User: The target is an archaeal 4-vinyl reductase (4VR) domain-containing protein: MTEVHHVKGIHLANVFRFVKWKRGILGLRRFQDEIKNIPDCAKADETTFVEKDWYDYELYMKLLNAADRICGNGDLSKIYEIGVWNIRNLGHLSYLARNPDINEFIEGAIKSWSNVYDFGGVELVESSANKMVIRYLGFPPAPEKCQYFKGSLTGMMELCGLHGKVEVNACNTEGSDYCEFVLTWE

The starting nanobody, numbered sequentially, is: QVQLVESGGGVVQPGRSLRLSCAASGSLSSLYVVGWYRQAPGKQRELVASINSIIGSINYADSVKGRFTISRDNSKNTMYLQMNSLKPEDTAVYYCYARRLVFTIGLNSDKYDYWGQGTQVTVSS

Predicted structure:
Amino acid sequence: MTEVHHVKGIHLANVFRFVKWKRGILGLRRFQDEIKNIPDCAKADETTFVEKDWYDYELYMKLLNAADRICGNGDLSKIYEIGVWNIRNLGHLSYLARNPDINEFIEGAIKSWSNVYDFGGVELVESSANKMVIRYLGFPPAPEKCQYFKGSLTGMMELCGLHGKVEVNACNTEGSDYCEFVLTWE
Amino acid sequence: QVQLVESGGGVVQPGRSLRLSCAASGSLSSLYVVGWYRQAPGKQRELVASINSIIGSINYADSVKGRFTISRDNSKNTMYLQMNSLKPEDTAVYYCYARRLVFTIGLNSDKYDYWGQGTQVTVSS
Repeated sequence: MTEVHHVKGIHLANVFRFVKWKRGILGLRRFQDEIKNIPDCAKADETTFVEKDWYDYELYMKLLNAADRICGNGDLSKIYEIGVWNIRNLGHLSYLARNPDINEFIEGAIKSWSNVYDFGGVELVESSANKMVIRYLGFPPAPEKCQYFKGSLTGMMELCGLHGKVEVNACNTEGSDYCEFVLTWE
Repeated sequence: QVQLVESGGGVVQPGRSLRLSCAASGSLSSLYVVGWYRQAPGKQRELVASINSIIGSINYADSVKGRFTISRDNSKNTMYLQMNSLKPEDTAVYYCYARRLVFTIGLNSDKYDYWGQGTQVTVSS
């Protein structure tokens, strides 16, 4: 039996906010037209999805892909940007961003996983003065999600004032059981 | 996988000191919490001292505060417990302990823990 996976509504609402921010009201209207035939999306906007409510994870994935097509070229670059953008738009999870220290941020984010997803997981594999290795576990294989996580980690580093890069070390679409990222900074 | 091996246990008189060592086969820098537990005969295993490797905080059981000191040497991949002013009540098997920083929905937390084999400390006159 396949369990239905869920995600907090802040993530779905933020797709609408990102599209409006990135492409203005005309882009938002095109996005809304793109998604109108998805169940529960005929007249959806950023207020349709309540931040603390649980929504179908597959619906969220459809919204991400539609935003990538409308705001970009379907090459996943806008899914990465949504990941970065979401760190600045945490809503009810904003308590995670109160501390500019990357070590405390990542500890809080890992401990708060169940506040965002009802499936999957995350691990801090390695940490040192200028490097971290993060592993995301138990997600259905999708290159979109690896790009989203890459973006989220980039946003976390930027929020903490760290200048560096996030590299994909493994993606669960390429034979790995997880998505793994290496963060390095100056 | 991380393997932990304790050493330094033994029999000592009350008031004396011992230093326990825990050598790790994997990197201690990749571990969230490292520390020491102990189990006296007929009792449950209890925390003695720990280090949160991410934020650097150290925690001691009330019964050992001021007498025991936990430390580590990352260059030797080794953790230590300095036990001063030992009492008969400190008699126990001492276990080196480590835990990964991971959260996964639906998985048993026991899979995040590593335990040593234990070393006996006996405080008797």

All structures and effects here come from computation, not experiment. Is S29D/I105L beneficial, detrimental or neutral?

Model: Strongly detrimental in the prediction, with no reliable binding pose. In the parent sequence, CDR1's S29 only grazes target S127, while CDR3's I105 rests against target W113, S114, D118 and F119 and forms a backbone hydrogen bond with G120. Leucine branches differently and may fit poorly there, but either mutation could be responsible.

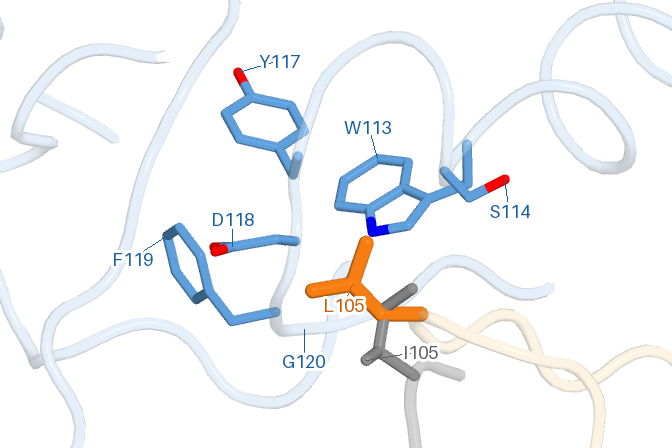
I105L overlaid on the parent pose near target W113 and F119, with the old side chain gray, the new one orange and target residues blue. Throughout, dashed lines are the polar contacts of just the one model drawn; the text follows the consensus of the predictions, so the two can differ.

User: How would the affinity of L101V/I105F compare with the parent's?

Model: Predicted affinity is much lower, and no convincing complex forms. CDR3's L101 normally contacts target E107, I110 and L124, also bonding to L124's backbone. Valine may be too short there, or phenylalanine too bulky at 105.

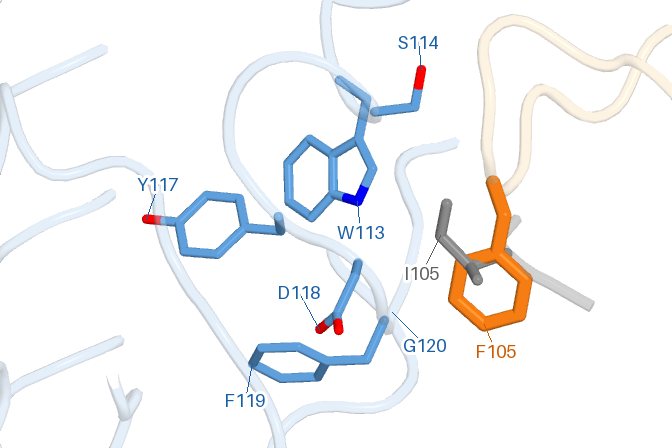
I105F beside target W113, S114 and F119.

User: Is I55S/T104R worth pursuing?

Model: Not for binding, which is predicted to stay about level. In CDR2, serine gives up I55's contact with target E107. In CDR3, arginine lies against target G121 and L137, which threonine only brushes. Binder N52 also loses its hydrogen bond to E107, and I105 its contact with target W113, so gains and losses may cancel.

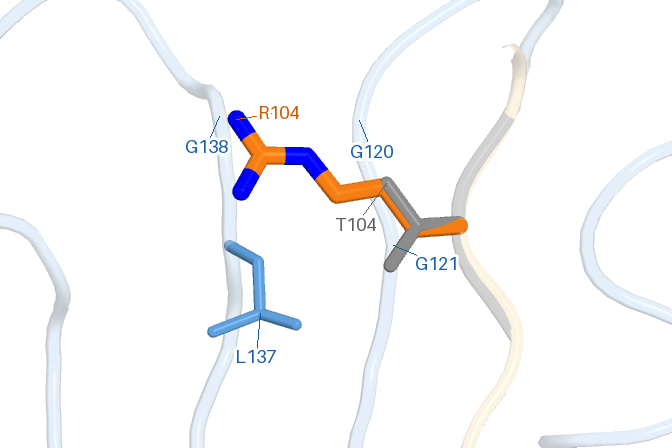
T104R near target G121 and L137.

User: Is S30T/F103P better, worse or a tie?

Model: Far worse, as modelled, with no dependable pose. CDR1's S30 skims target L124 to E126. CDR3's F103 covers target I110, W113 and S114 and pairs its backbone with V122. Proline lacks a backbone NH and could disrupt that pairing, though it is not tested alone.

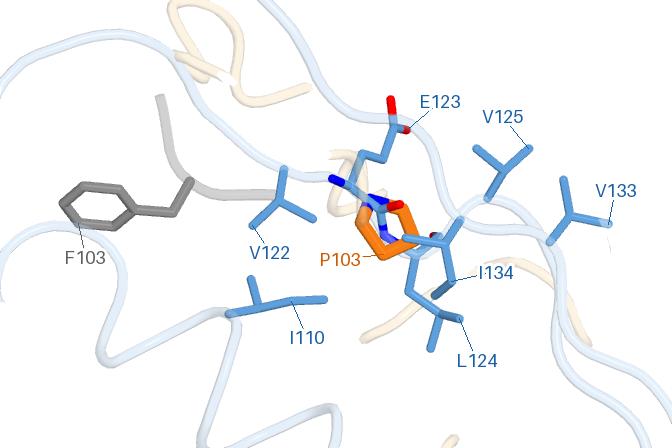
F103P overlaid on the parent pose near target I110 and V122.

User: What happens to binding with R100V/L101R?

Model: It is predicted to deteriorate sharply, leaving no trustworthy pose. Valine cannot keep R100's salt bridge from CDR3 to target E123, and arginine brings charge to where L101 meets the hydrophobic target residues I110 and L124. Either could explain the loss.

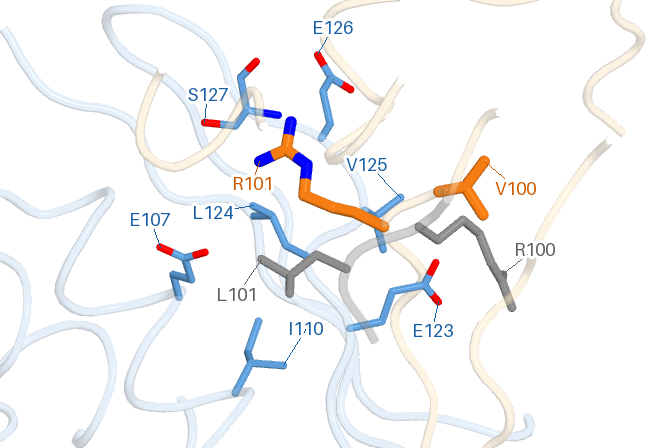
R100V/L101R overlaid on the parent pose near target I110, E123 and L124.

User: I'm considering ordering F103T/I105L. Does it bind better or worse?

Model: Predicted binding drops steeply, and the pose is uncertain. Both parent side chains rest on target W113 and S114. Threonine is smaller and more polar than phenylalanine, but its effect cannot be separated from that of I105L.

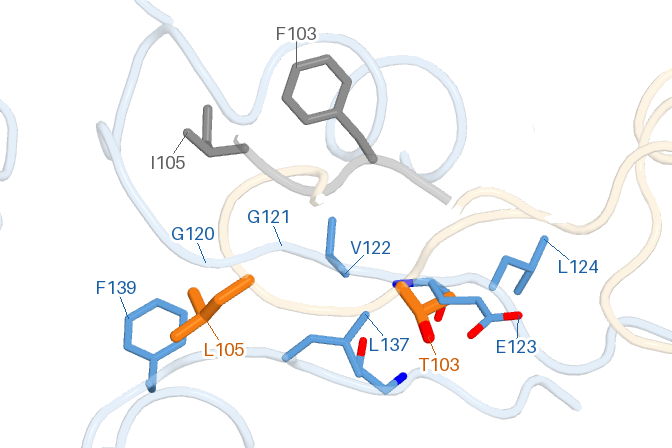
F103T/I105L overlaid on the parent pose near target G120, G121 and V122.

User: How would you label V102K?

Model: Highly detrimental in the model, with no settled pose. CDR3's V102 lies against target E123, so lysine might seem a natural partner. Perhaps the β-branched valine helps keep this stretch extended for backbone pairing, but the contacts do not establish the cause.

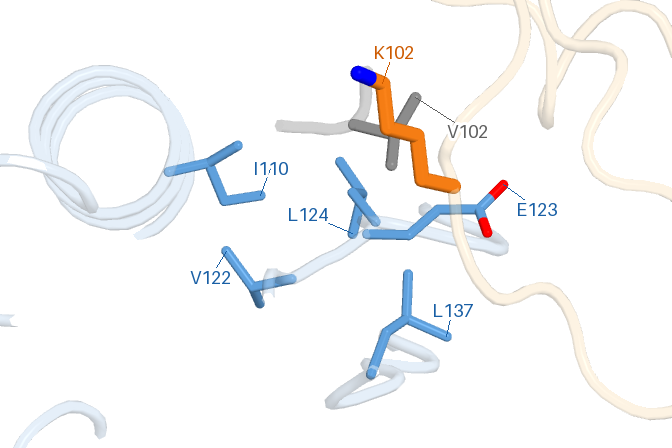
V102K overlaid on the parent pose near target E123.

User: Imagine the parent with only T104Y. How does its affinity compare?

Model: Predicted affinity is roughly unchanged. Tyrosine spreads over target G120, G121, L137 and G138, where threonine makes little contact. Glycines leave room for a flat ring, yet the added contact brings no clear gain, and the parent stays.

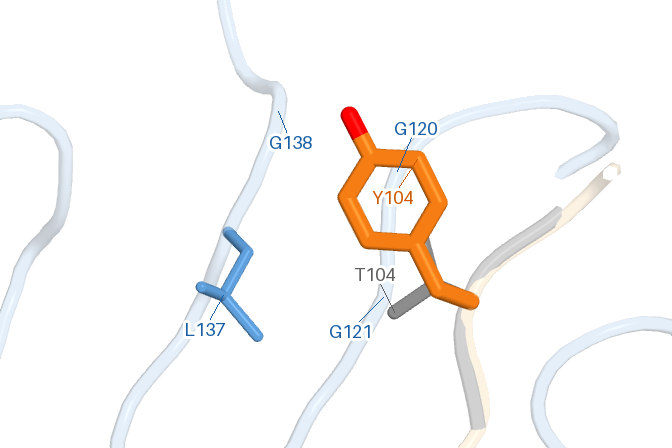
T104Y beside target G120, G121, L137 and G138.

User: Does Y32F/I105L merit follow-up?

Model: No, it is predicted to bind far worse and finds no reliable pose. CDR1's Y32 contacts and hydrogen-bonds to target E107 and K111, and phenylalanine lacks its hydroxyl. However, all three variants carrying I105L fare badly, so the hydroxyl's importance remains unclear.

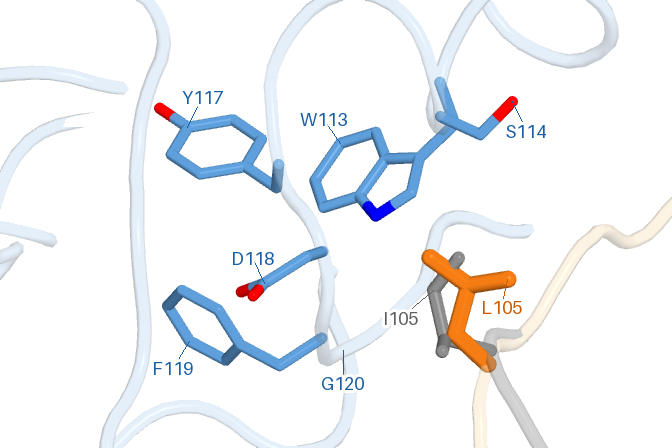
I105L beside target W113, D118 and F119.

User: Which tag fits I54L/T104Y: better, worse or tie?

Model: Better, by prediction, and it becomes the parent sequence. In CDR2, L54 keeps isoleucine's contacts with target N103 and L124, reaches E107, and adds a hydrogen bond to N103 involving the backbone. Y104 sits as it does alone. Since T104Y by itself is neutral, the gain probably comes from leucine fitting more closely against the target helix.

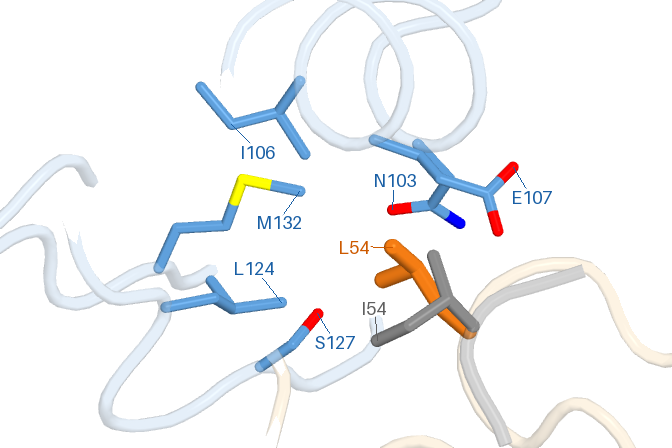
I54L among target N103, E107 and L124.

User: What does L101I do to binding?

Model: Computed binding falls sharply, with no credible pose. Isoleucine is as large and hydrophobic as leucine but branches nearer the backbone, which suggests that the space among target E107, I110 and L124 selects for shape.

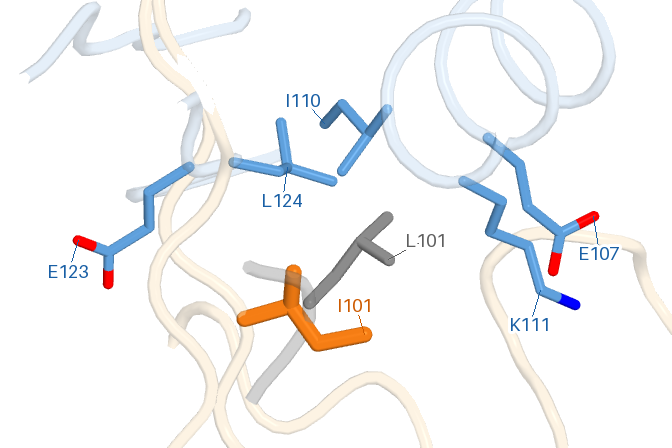
L101I overlaid on the parent pose near target E107, I110 and L124.

User: If I order L101G, should I expect better or worse binding?

Model: Expect much worse. The backbone bond to target L124 survives, but the side-chain packing disappears. Binder Y32 also loses its hydrogen bond to target K111, and binder F103 its contact with I110. Leucine therefore seems to support its neighbours too.

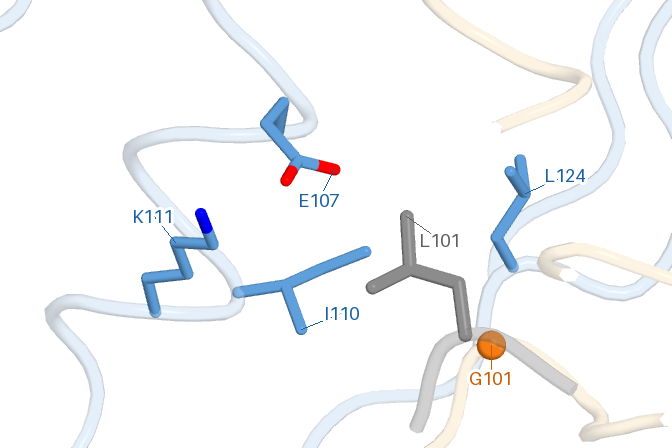
L101G near target E107, I110, K111 and L124.

User: Is R100K beneficial, detrimental or neutral?

Model: Beneficial in the prediction, so it joins the parent sequence. Lysine keeps the positive charge but only grazes target E123, with which arginine forms a salt bridge. Meanwhile, binder S29 gains a backbone hydrogen bond with target S127. A small shift in seating may help, though the local contact does not explain the gain.

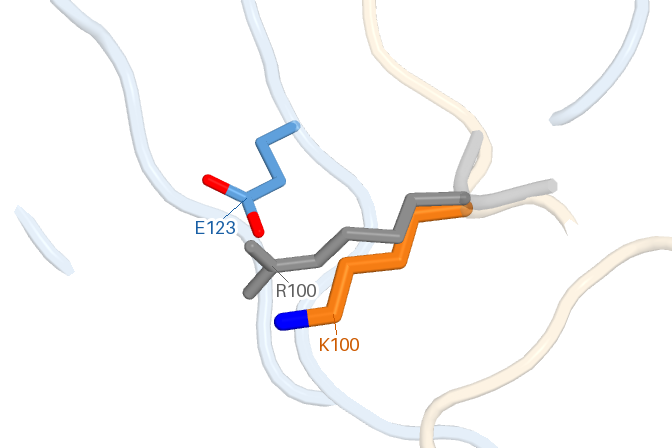
R100K beside target E123.

User: How would S29L/Y104L compare in affinity?

Model: Much lower, as computed. Position 29 loses its backbone bond to target S127, and L104 retains only target G120 and L137. Binder Y32 loses its hold on target E107 and its hydrogen bond to K111. New contacts from binder L31 to target E126 and binder L54 to target I106 apparently do not compensate.

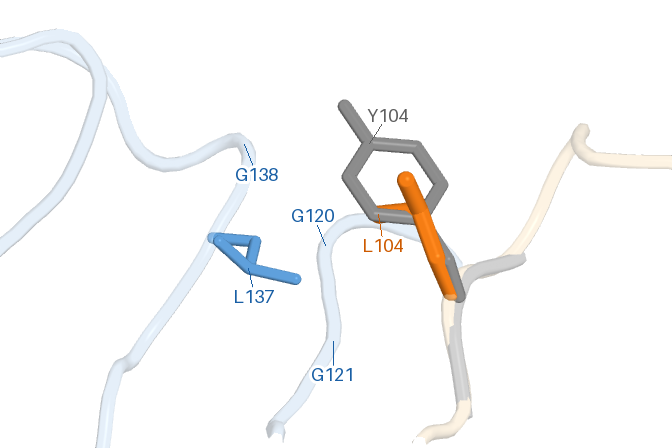
Y104L near target G120, G121, L137 and G138.

User: Is Y104V/I105P worth taking further?

Model: No, it is predicted to bind worse. Valine scarcely reaches the surface that tyrosine covers. Proline keeps target W113 and F119 but loses S114, D118 and the backbone bond to G120, consistent with its missing NH. Binder Y32 also stops packing against target K111. Either mutation may contribute.

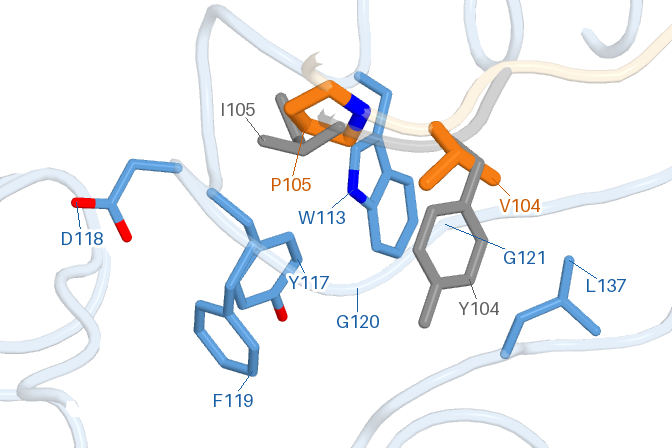
Y104V/I105P near target W113, F119, G120 and L137.

User: And S29L/F103V: better, worse or tie?

Model: Predicted binding is better, and both mutations are kept. L29 preserves the backbone bond to target S127 and adds contact with S128. V103 gives up target S114 but retains I110, W113 and the backbone bond to V122, while binder L101 gains target K111. Valine's preference for extended backbones may help, but neither mutation is isolated. S29L also appears in a much poorer variant, so its partner evidently matters.

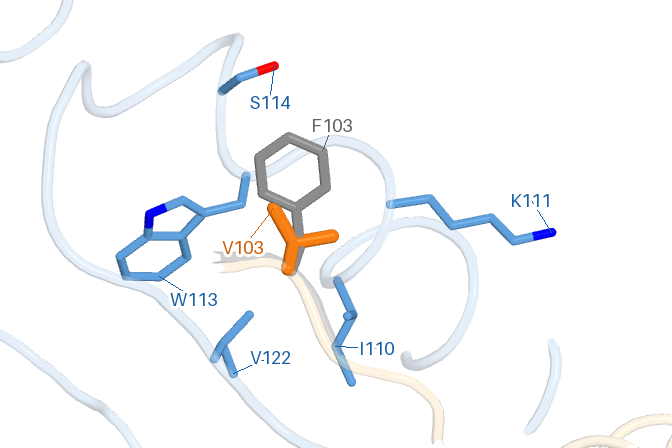
F103V near target I110, W113 and V122.

User: Which design is best overall?

Model: The one carrying S29L/I54L/R100K/F103V/T104Y, predicted to bind far better than the start. Its modelled interface is confident and includes a salt bridge from binder K100 to target E123.

Its sequence is: QVQLVESGGGVVQPGRSLRLSCAASGSLLSLYVVGWYRQAPGKQRELVASINSLIGSINYADSVKGRFTISRDNSKNTMYLQMNSLKPEDTAVYYCYARKLVVYIGLNSDKYDYWGQGTQVTVSS

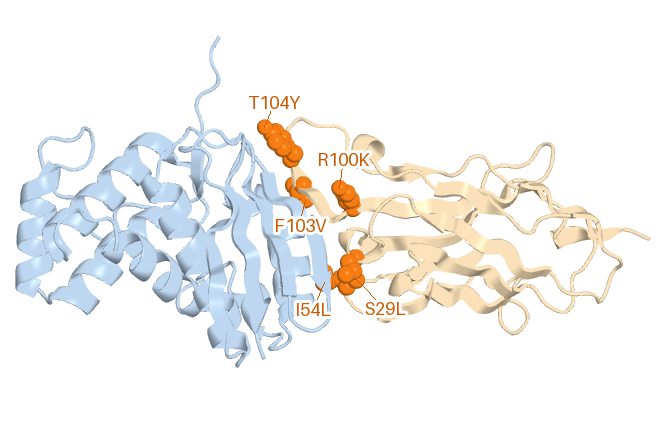
The final complex, with the target pale blue, the binder pale orange and the mutated side chains as orange spheres.

User: What does this target want from a binder?

Model: The predictions favor an extended CDR3 whose positions 101, 103 and 105 pair their backbones with target L124, V122 and G120 and put hydrophobic side chains against the helix bearing I110 and W113. Leucine at 101 is the clearest requirement. Valine or phenylalanine serves at 103, and isoleucine is the safest choice at 105, although its replacements are only tested in pairs. Lysine at 100 and valine at 102 suit target E123, while position 104 accommodates tyrosine over target G121 and L137.

Outside CDR3, the favored design has L54 against target N103 and L124, N52 and Y32 hydrogen-bonding to target E107, Y32 also engaging K111, and L29 beside target S127 and S128.

The predictions argue against isoleucine or glycine at 101, lysine at 102 and, less conclusively, proline at 103 or 105, where backbone hydrogen bonds hold CDR3 to the target.